# Nanobody mutations at the surface of an HPr phosphocarrier protein

A leucine on a short hydrophobic stretch of helix, just after a loop serine, marked the binding site on the target, an HPr family phosphocarrier protein from Alicyclobacillus fastidiosus. Every structure and binding outcome here was computed, and none came from an assay.

Target sequence: MFRKKVTVHETSLTHQEASQIVREAHRFSSDIYIEKGNKTASAKSVLGLIALMISPGETVTVAASGTDAGLAVQSISTLLEK

Starting nanobody: QVQLVETGGGSVQAGDSLTLSCAASERISSFNVVGWYRQVPGKEREPVAALWIEDGSTNYADSVEGRFTISRDNAKNTMYLRMSSLKPEDTAVYYCAASRLDRDGKEYYYWGQGTQVTVSS

Folding the sequences together gives this model.
């Protein structure tokens, strides 16, 4: 399991922004999750990501498990930070 | 095809309560996340309340925390949004939504047609 804390800079996760994250997540075979407090959503679920209601400046954790998990965490973290 | 049908919208006064219902054509246990969203003209849909099916955890927008409650009745395949202490700012079209993930992680998600809630001062 790879985990990285990320500060979200500009994203109120609208449908459009969540779709972008989901498209990137699908490039990886790993299971990928975003954690905010005690809430967790699959990075492959648009409605799940929107349901986290992440505000700009919040800190979340990107977590992944699988053969490409390190690359997956890095890629999704980059999208959330910018 | 999964169908979601909202009922219970209407016009009320500030301070009133209103309960929205969302009837699903399939078992709620088959979804990954279900929830209520709202849209004011000129803005994108925003989440109001969400419930994750696997563990039953919920999340609420800051603007409704403590006033709104999402719940479900699995036997009736229906989920609810109980809204209390309504404010004019709660005026919007409210949508029920649900998603399901398949074994490959592909998401299928569904929206209802929306129900109008109008809160007058």
């Amino acid at each position: 399991m790879f985990r990285k804390k990320v500060t979200v800079h500009e994203t109120s996760l609208t449908h459009q922004e969540a779709s972008q994250i989901v498209r990137e997540a699908h490039r990886f075979s790993s299971d990928i999750y975003i954690e905010k407090g005690n809430k967790t959503a699959s990075a492959k679920s648009v409605l799940g990501l929107i349901a986290l209601m992440i505000s700009p400046g919040e800190t979340v954790t990107v977590a992944a498990s699988g053969t490409d998990a390190g690359l997956a965490v890095q890629s999704i973290s980059t999208l959330l930070e910018k | 095809q999964v169908q979601l049908v909202e009922t219970g919208g209407g016009s009320v006064q500030a301070g009133d309560s209103l309960t929205l219902s969302c009837a699903a054509s399939e078992r709620i246990s088959s979804f990954n996340v279900v929830g209520w969203y709202r849209q004011v003209p000129g803005k994108e849909r925003e989440p109001v309340a969400a419930l994750w099916i696997e563990d039953g955890s919920t999340n609420y927008a800051d603007s409704v925390e403590g006033r709104f409650t999402i719940s479900r009745d699995n036997a009736k395949n229906t989920m609810y949004l109980r809204m209390s202490s309504l404010k004019p700012e709660d005026t919007a079209v409210y949508y029920c939504a649900a998603s399901r993930l398949d074994r490959d992680g592909k998401e299928y998600y569904y929206w209802g047609q929306g129900t109008q809630v109008t809160v007058s001062s």

Numbering ran sequentially along each chain, without an antibody scheme. Initially, binder V33, S99 and Y109 surrounded target L47, while binder Y37, P47, A50 and W52 covered target I50 to M53. Binder N59 and E107 made hydrogen bonds at opposite ends of this stretch. Each variant was built on the running best and compared with it.

## W52F/Y109E

With W52F in CDR2 and Y109E in CDR3, predicted binding was greatly improved. Phenylalanine stayed against target A51 and L52 but gave up tryptophan's hydrogen bond to the T40 backbone. Glutamate preserved the hydrogen bond to target H15 and the L47 contact, and added packing against H15 and V46. Both mutations entered the running best, their separate shares unresolved.

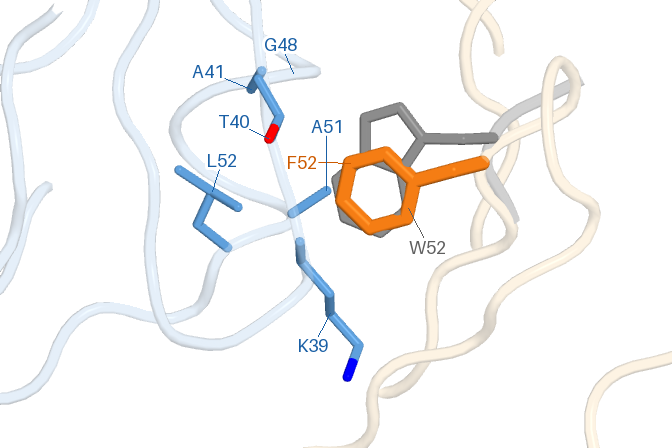
W52F is shown with the old side chain gray, the new one orange, and target residues including T40, A51 and L52 blue. These views use one predicted model apiece and draw its polar contacts as dashes; the text counts only contacts that most of the models share.

## N59R

N59R in CDR2 was predicted to bind much more weakly. Arginine still lay against target K39 but lost asparagine's hydrogen bonds to the A51 and L52 backbone. A new salt bridge from binder D55 and hydrogen bond from binder S57, both to K39, apparently could not compensate.

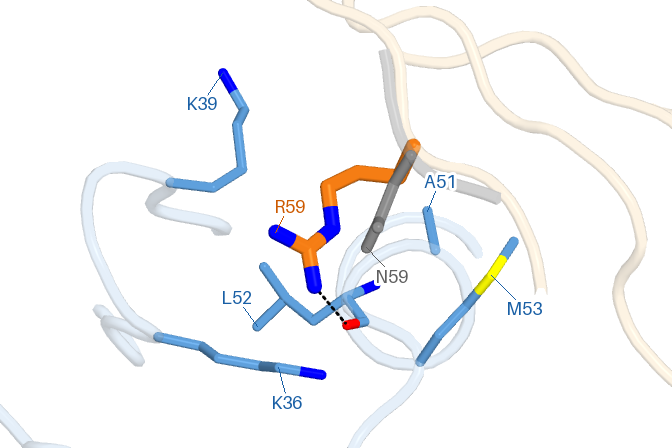
N59R is shown beside target K39, A51 and L52.

## S99R

S99R in CDR3 was expected to hurt badly. Serine had rested against target L47, whereas the variant could not be placed reliably on the target. Arginine may have been too large for the space.

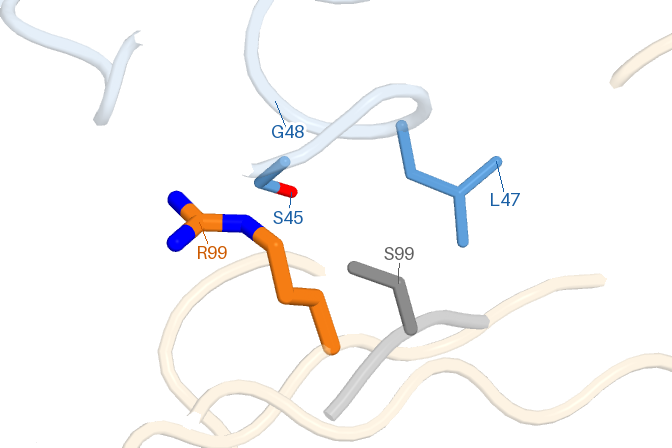
S99R appears with target S45, L47 and G48.

## F52Y/E107S

Pairing F52Y in CDR2 with E107S in CDR3 sharply reduced predicted binding. No dependable pose emerged. Serine probably could not reproduce glutamate's hydrogen bonds to target S45 and the V46 and L47 backbone, though tyrosine's added hydroxyl near target A51 and L52 may also have mattered.

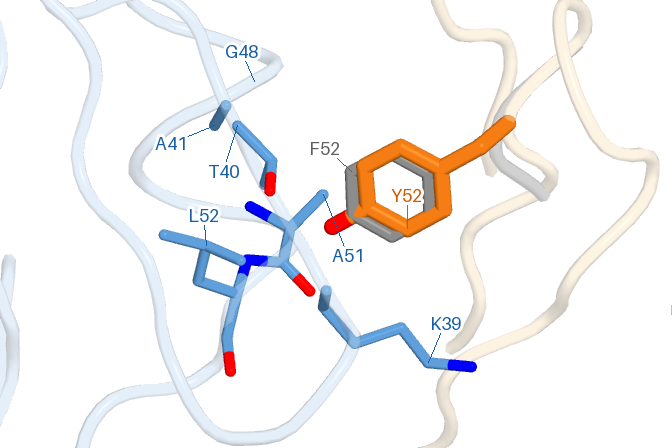
F52Y is drawn with target T40, A51 and L52.

## F52W/S57W

The modelled interaction became much weaker with F52W/S57W, both in CDR2. W52 retained the contacts with target A51 and L52, and W57 leaned on target K39, which serine had only grazed. Binder L101 lost contact with target S45. Two bulky rings may have shifted the fit, but the contacts did not explain so large a drop.

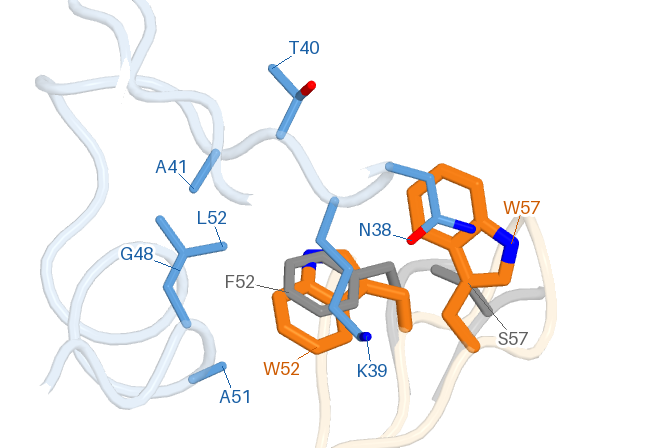
F52W and S57W appear with target K39, A51 and L52.

## T58D/E107Q

T58D in CDR2 with E107Q in CDR3 was predicted to bind far worse. Position 58 remained marginal to target K39. Glutamine touched target K44 and S45 but made none of glutamate's hydrogen bonds, and binder E109 lost target H15. Backbone NH groups at the start of a helix often favor a carboxylate, which may explain why a neutral amide fitted poorly.

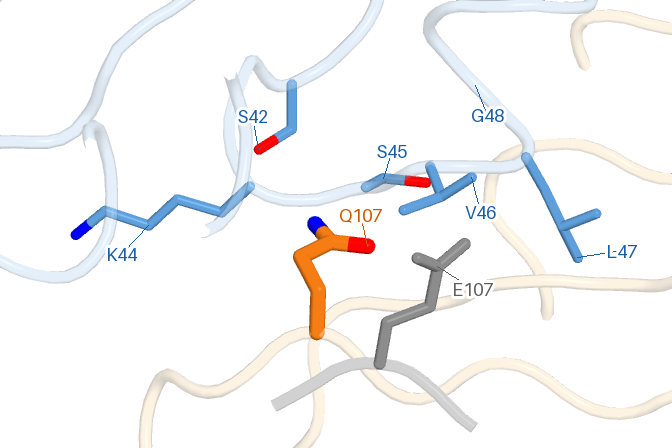
E107Q is shown with target K44, S45, V46 and L47.

## F52V/S99N

Predicted binding was reduced by F52V in CDR2 together with S99N in CDR3. Valine no longer reached target A51 and L52, and binder N59 lost its bond to the L52 backbone. N99 kept target L47 and gained a hydrogen bond to S45. The losses around CDR2 plausibly outweighed that gain.

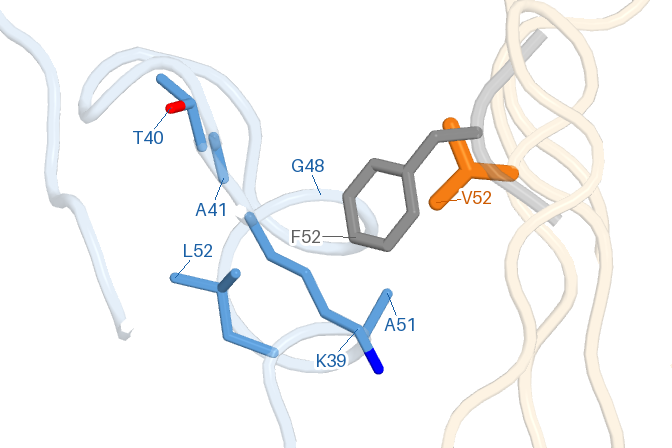
F52V is drawn near target A51 and L52.

## L101S/E109S

The CDR3 pair L101S/E109S was expected to hurt considerably. S101 lost leucine's contact with target S45, and S109 kept L47 but not H15 or V46. Binder E107 also lost its hydrogen bonds to target S45 and V46, suggesting that one or both longer neighbors had helped position it.

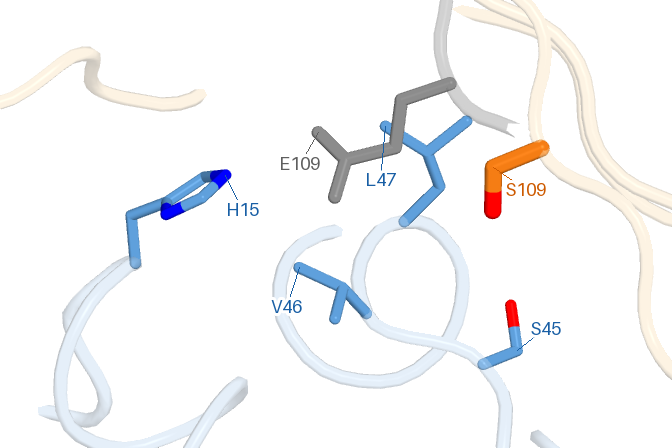
E109S appears beside target H15, V46 and L47.

## S99A

S99A in CDR3 was predicted to bind more weakly. Alanine still touched target L47, which binder V33 now joined, while binder E109 lost its packing against target H15. The serine hydroxyl seemed useful, although it had shown no steady hydrogen bond to the target in the running best.

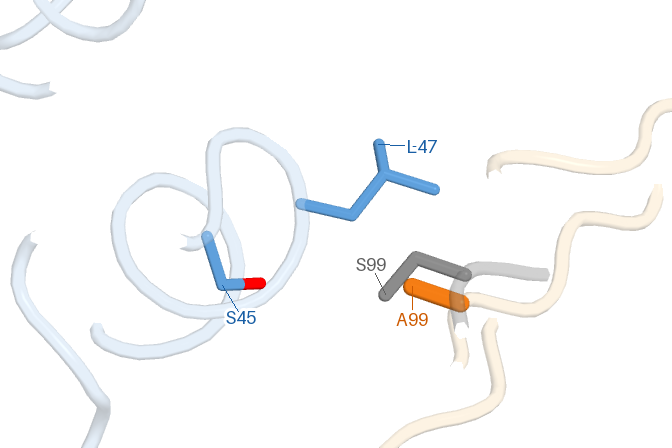
S99A is shown with target S45 and L47.

## V33D/N59S

Combining V33D in CDR1 with N59S in CDR2 made the modelled interaction much weaker. Serine retained the hydrogen bond to the target A51 backbone but missed L52. Aspartate put a charge near hydrophobic target L47 without finding a partner. Either could have been costly.

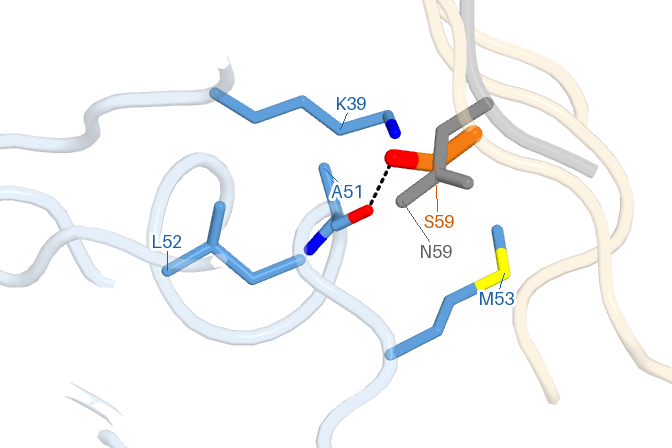
N59S is drawn with target K39, A51 and L52.

## G105K/E107M

G105K/E107M in CDR3 was predicted to bind worse. Where glycine had scarcely met the target, lysine formed a salt bridge with target D31. Methionine touched target S45 but could not replace glutamate's hydrogen bonds, and binder L101 and E109 lost target S45 and H15, respectively. Those losses probably exceeded the bridge's value.

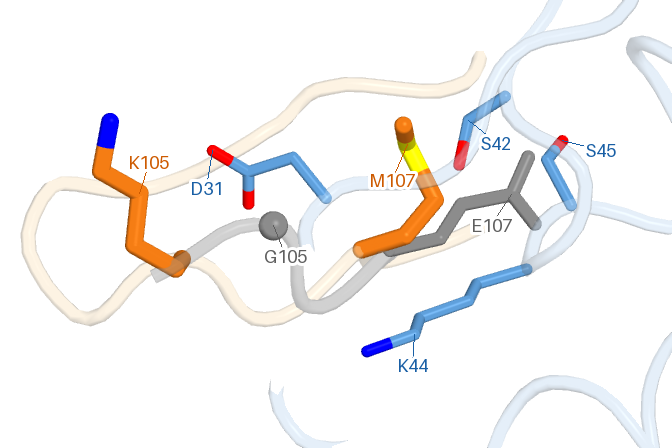
E107M and G105K appear with target D31, K44 and S45, with the old binder laid onto the new pose.

## S57Y/K106N

S57Y in CDR2 with K106N in CDR3 left predicted binding essentially unchanged. Tyrosine settled against target N38, whereas serine had only brushed K39, and position 106 stayed at the fringe of target H26. Both positions seemed peripheral, and neither mutation was kept.

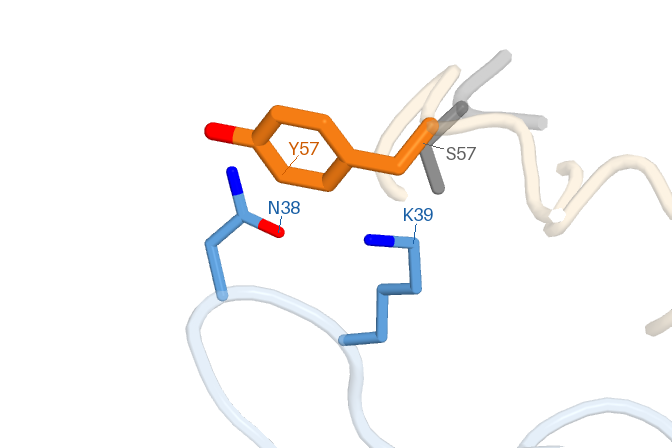
S57Y is shown beside target N38 and K39.

## A97Y/E107P

With A97Y/E107P in CDR3, predicted binding was greatly reduced. The complex had no reliable pose. Proline removed the carboxylate that had bonded to target S45, V46 and L47, while tyrosine added bulk where alanine had just reached L47. Either might have disrupted the loop's fit.

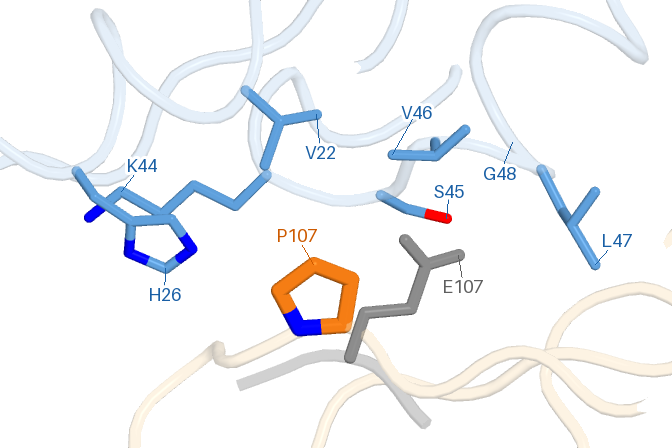
E107P appears with target S45, V46 and L47, with the variant laid onto the earlier design's pose.

## S99P

S99P in CDR3 was predicted to bind far more weakly. Proline met target L47 as serine had, so the contacts offered no explanation. Losing the hydroxyl while also constraining the backbone might account for a larger penalty than alanine's.

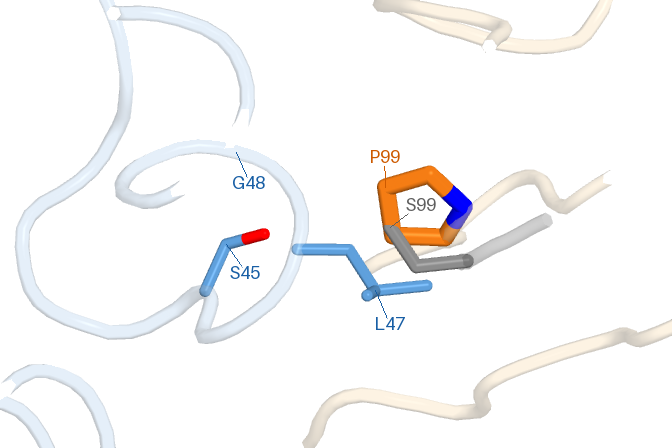
S99P is drawn with target S45, L47 and G48.

## N59V

N59V in CDR2 made the modelled interaction far weaker. Valine kept target K39 and added M53, but its side chain could not hydrogen-bond to the A51 and L52 backbone. As with arginine, other contacts seemed a poor substitute for those bonds.

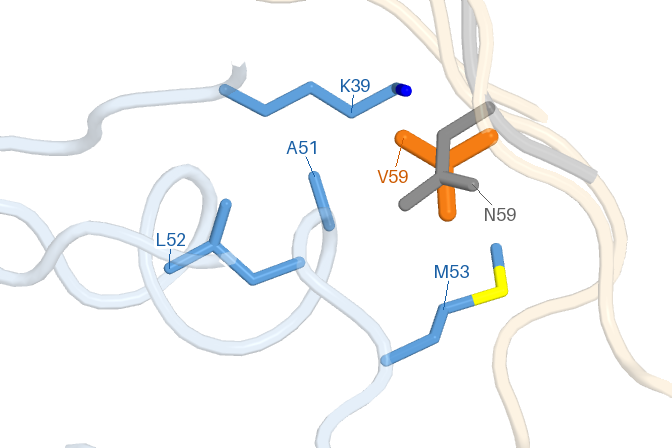
N59V appears with target K39, A51, L52 and M53.

## D55S

D55S in CDR2 was expected to help. Neither side chain touched the target consistently. Elsewhere, binder S99 gained a hydrogen bond to target S45, while binder Y37 and E109 lost packing against target I50 and H15, respectively. The benefit may have been indirect, and the contacts left its cause unclear. D55S joined the running best.

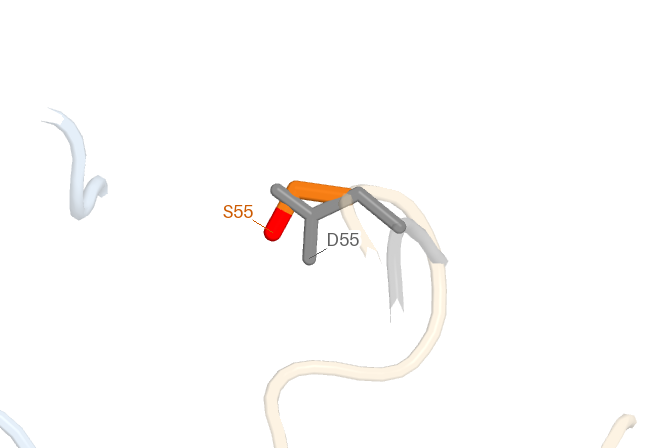
D55S is shown with no target residue close enough to draw.

## E109Y

The CDR3 reversion E109Y was predicted to bind worse. Both side chains lay against target L47. Binder Y37 regained target I50, but binder S99 lost its bond to target S45. This single mutation supported glutamate at 109 in its own right, though its direct contacts did not show why.

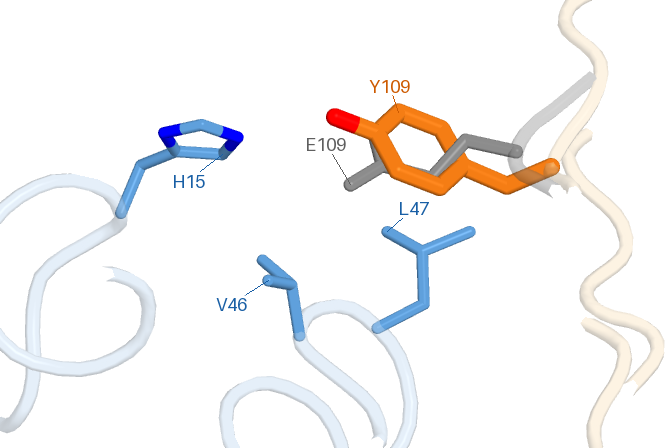
E109Y is drawn beside target H15, V46 and L47.

## S57A/G105D

S57A in CDR2 with G105D in CDR3 was predicted to bind more tightly. Alanine, like serine, only skimmed target N38 and K39. Unlike glycine, D105 packed and formed a salt bridge with target K44, and its backbone hydrogen-bonded to H26, although it approached the like charge of target D31. Aspartate seemed the likelier contributor but was not tested alone. Both mutations were carried forward.

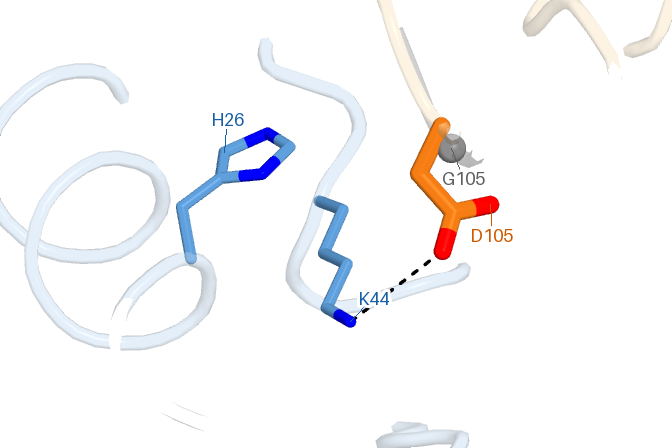
G105D appears with target H26 and K44.

## N59I

N59I in CDR2 strongly reduced predicted binding. Isoleucine lay against target K39, L52 and M53, and binder F52 gained target A41, but the hydrogen bonds to the A51 and L52 backbone disappeared. Extra hydrophobic contact again appeared unable to replace them.

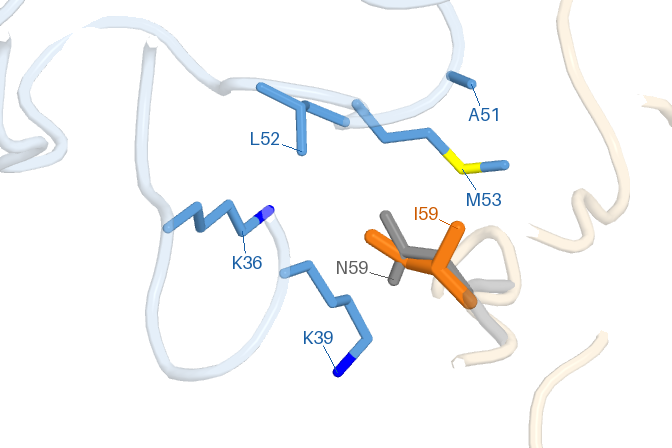
N59I is shown with target K39, A51, L52 and M53.

## W52F/D55S/S57A/G105D/Y109E

The overall best design carried these five mutations and was predicted to bind far better than the starting nanobody, with a confidently modelled interface.

Final sequence: QVQLVETGGGSVQAGDSLTLSCAASERISSFNVVGWYRQVPGKEREPVAALFIESGATNYADSVEGRFTISRDNAKNTMYLRMSSLKPEDTAVYYCAASRLDRDDKEYEYWGQGTQVTVSS

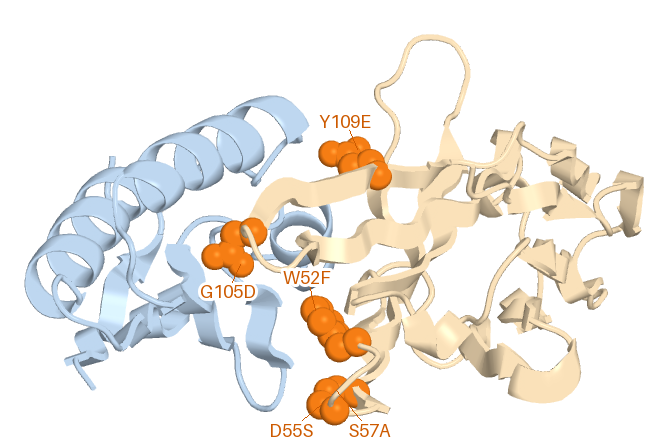
The whole final complex is shown with the target pale blue, the binder pale orange, and side chains that differ from the start as orange spheres.

The predictions favored a polar anchor at each end of the target's hydrophobic stretch: binder N59 for the backbone of target A51 and L52, and binder E107 for target S45 and the V46 and L47 backbone. Every variant replacing either was predicted to bind worse, although E107 was never changed alone. Between them, the favored design placed phenylalanine at binder 52 against target A51 and L52, and small, polar serine at binder 99 against target L47. Binder V33 and W111 also covered that leucine, while binder P47 met target I50 and M53.

Around this core, the predictions favored acidic CDR3 residues, with E109 near target H15 and, less certainly, D105 near target K44. They also preferred serine to aspartate at binder 55, outside the steady contacts. They argued against trading the anchors' hydrogen bonds for packing or a salt bridge elsewhere, placing alanine, proline or arginine at binder 99, and introducing tryptophans at binder 52 and 57 together.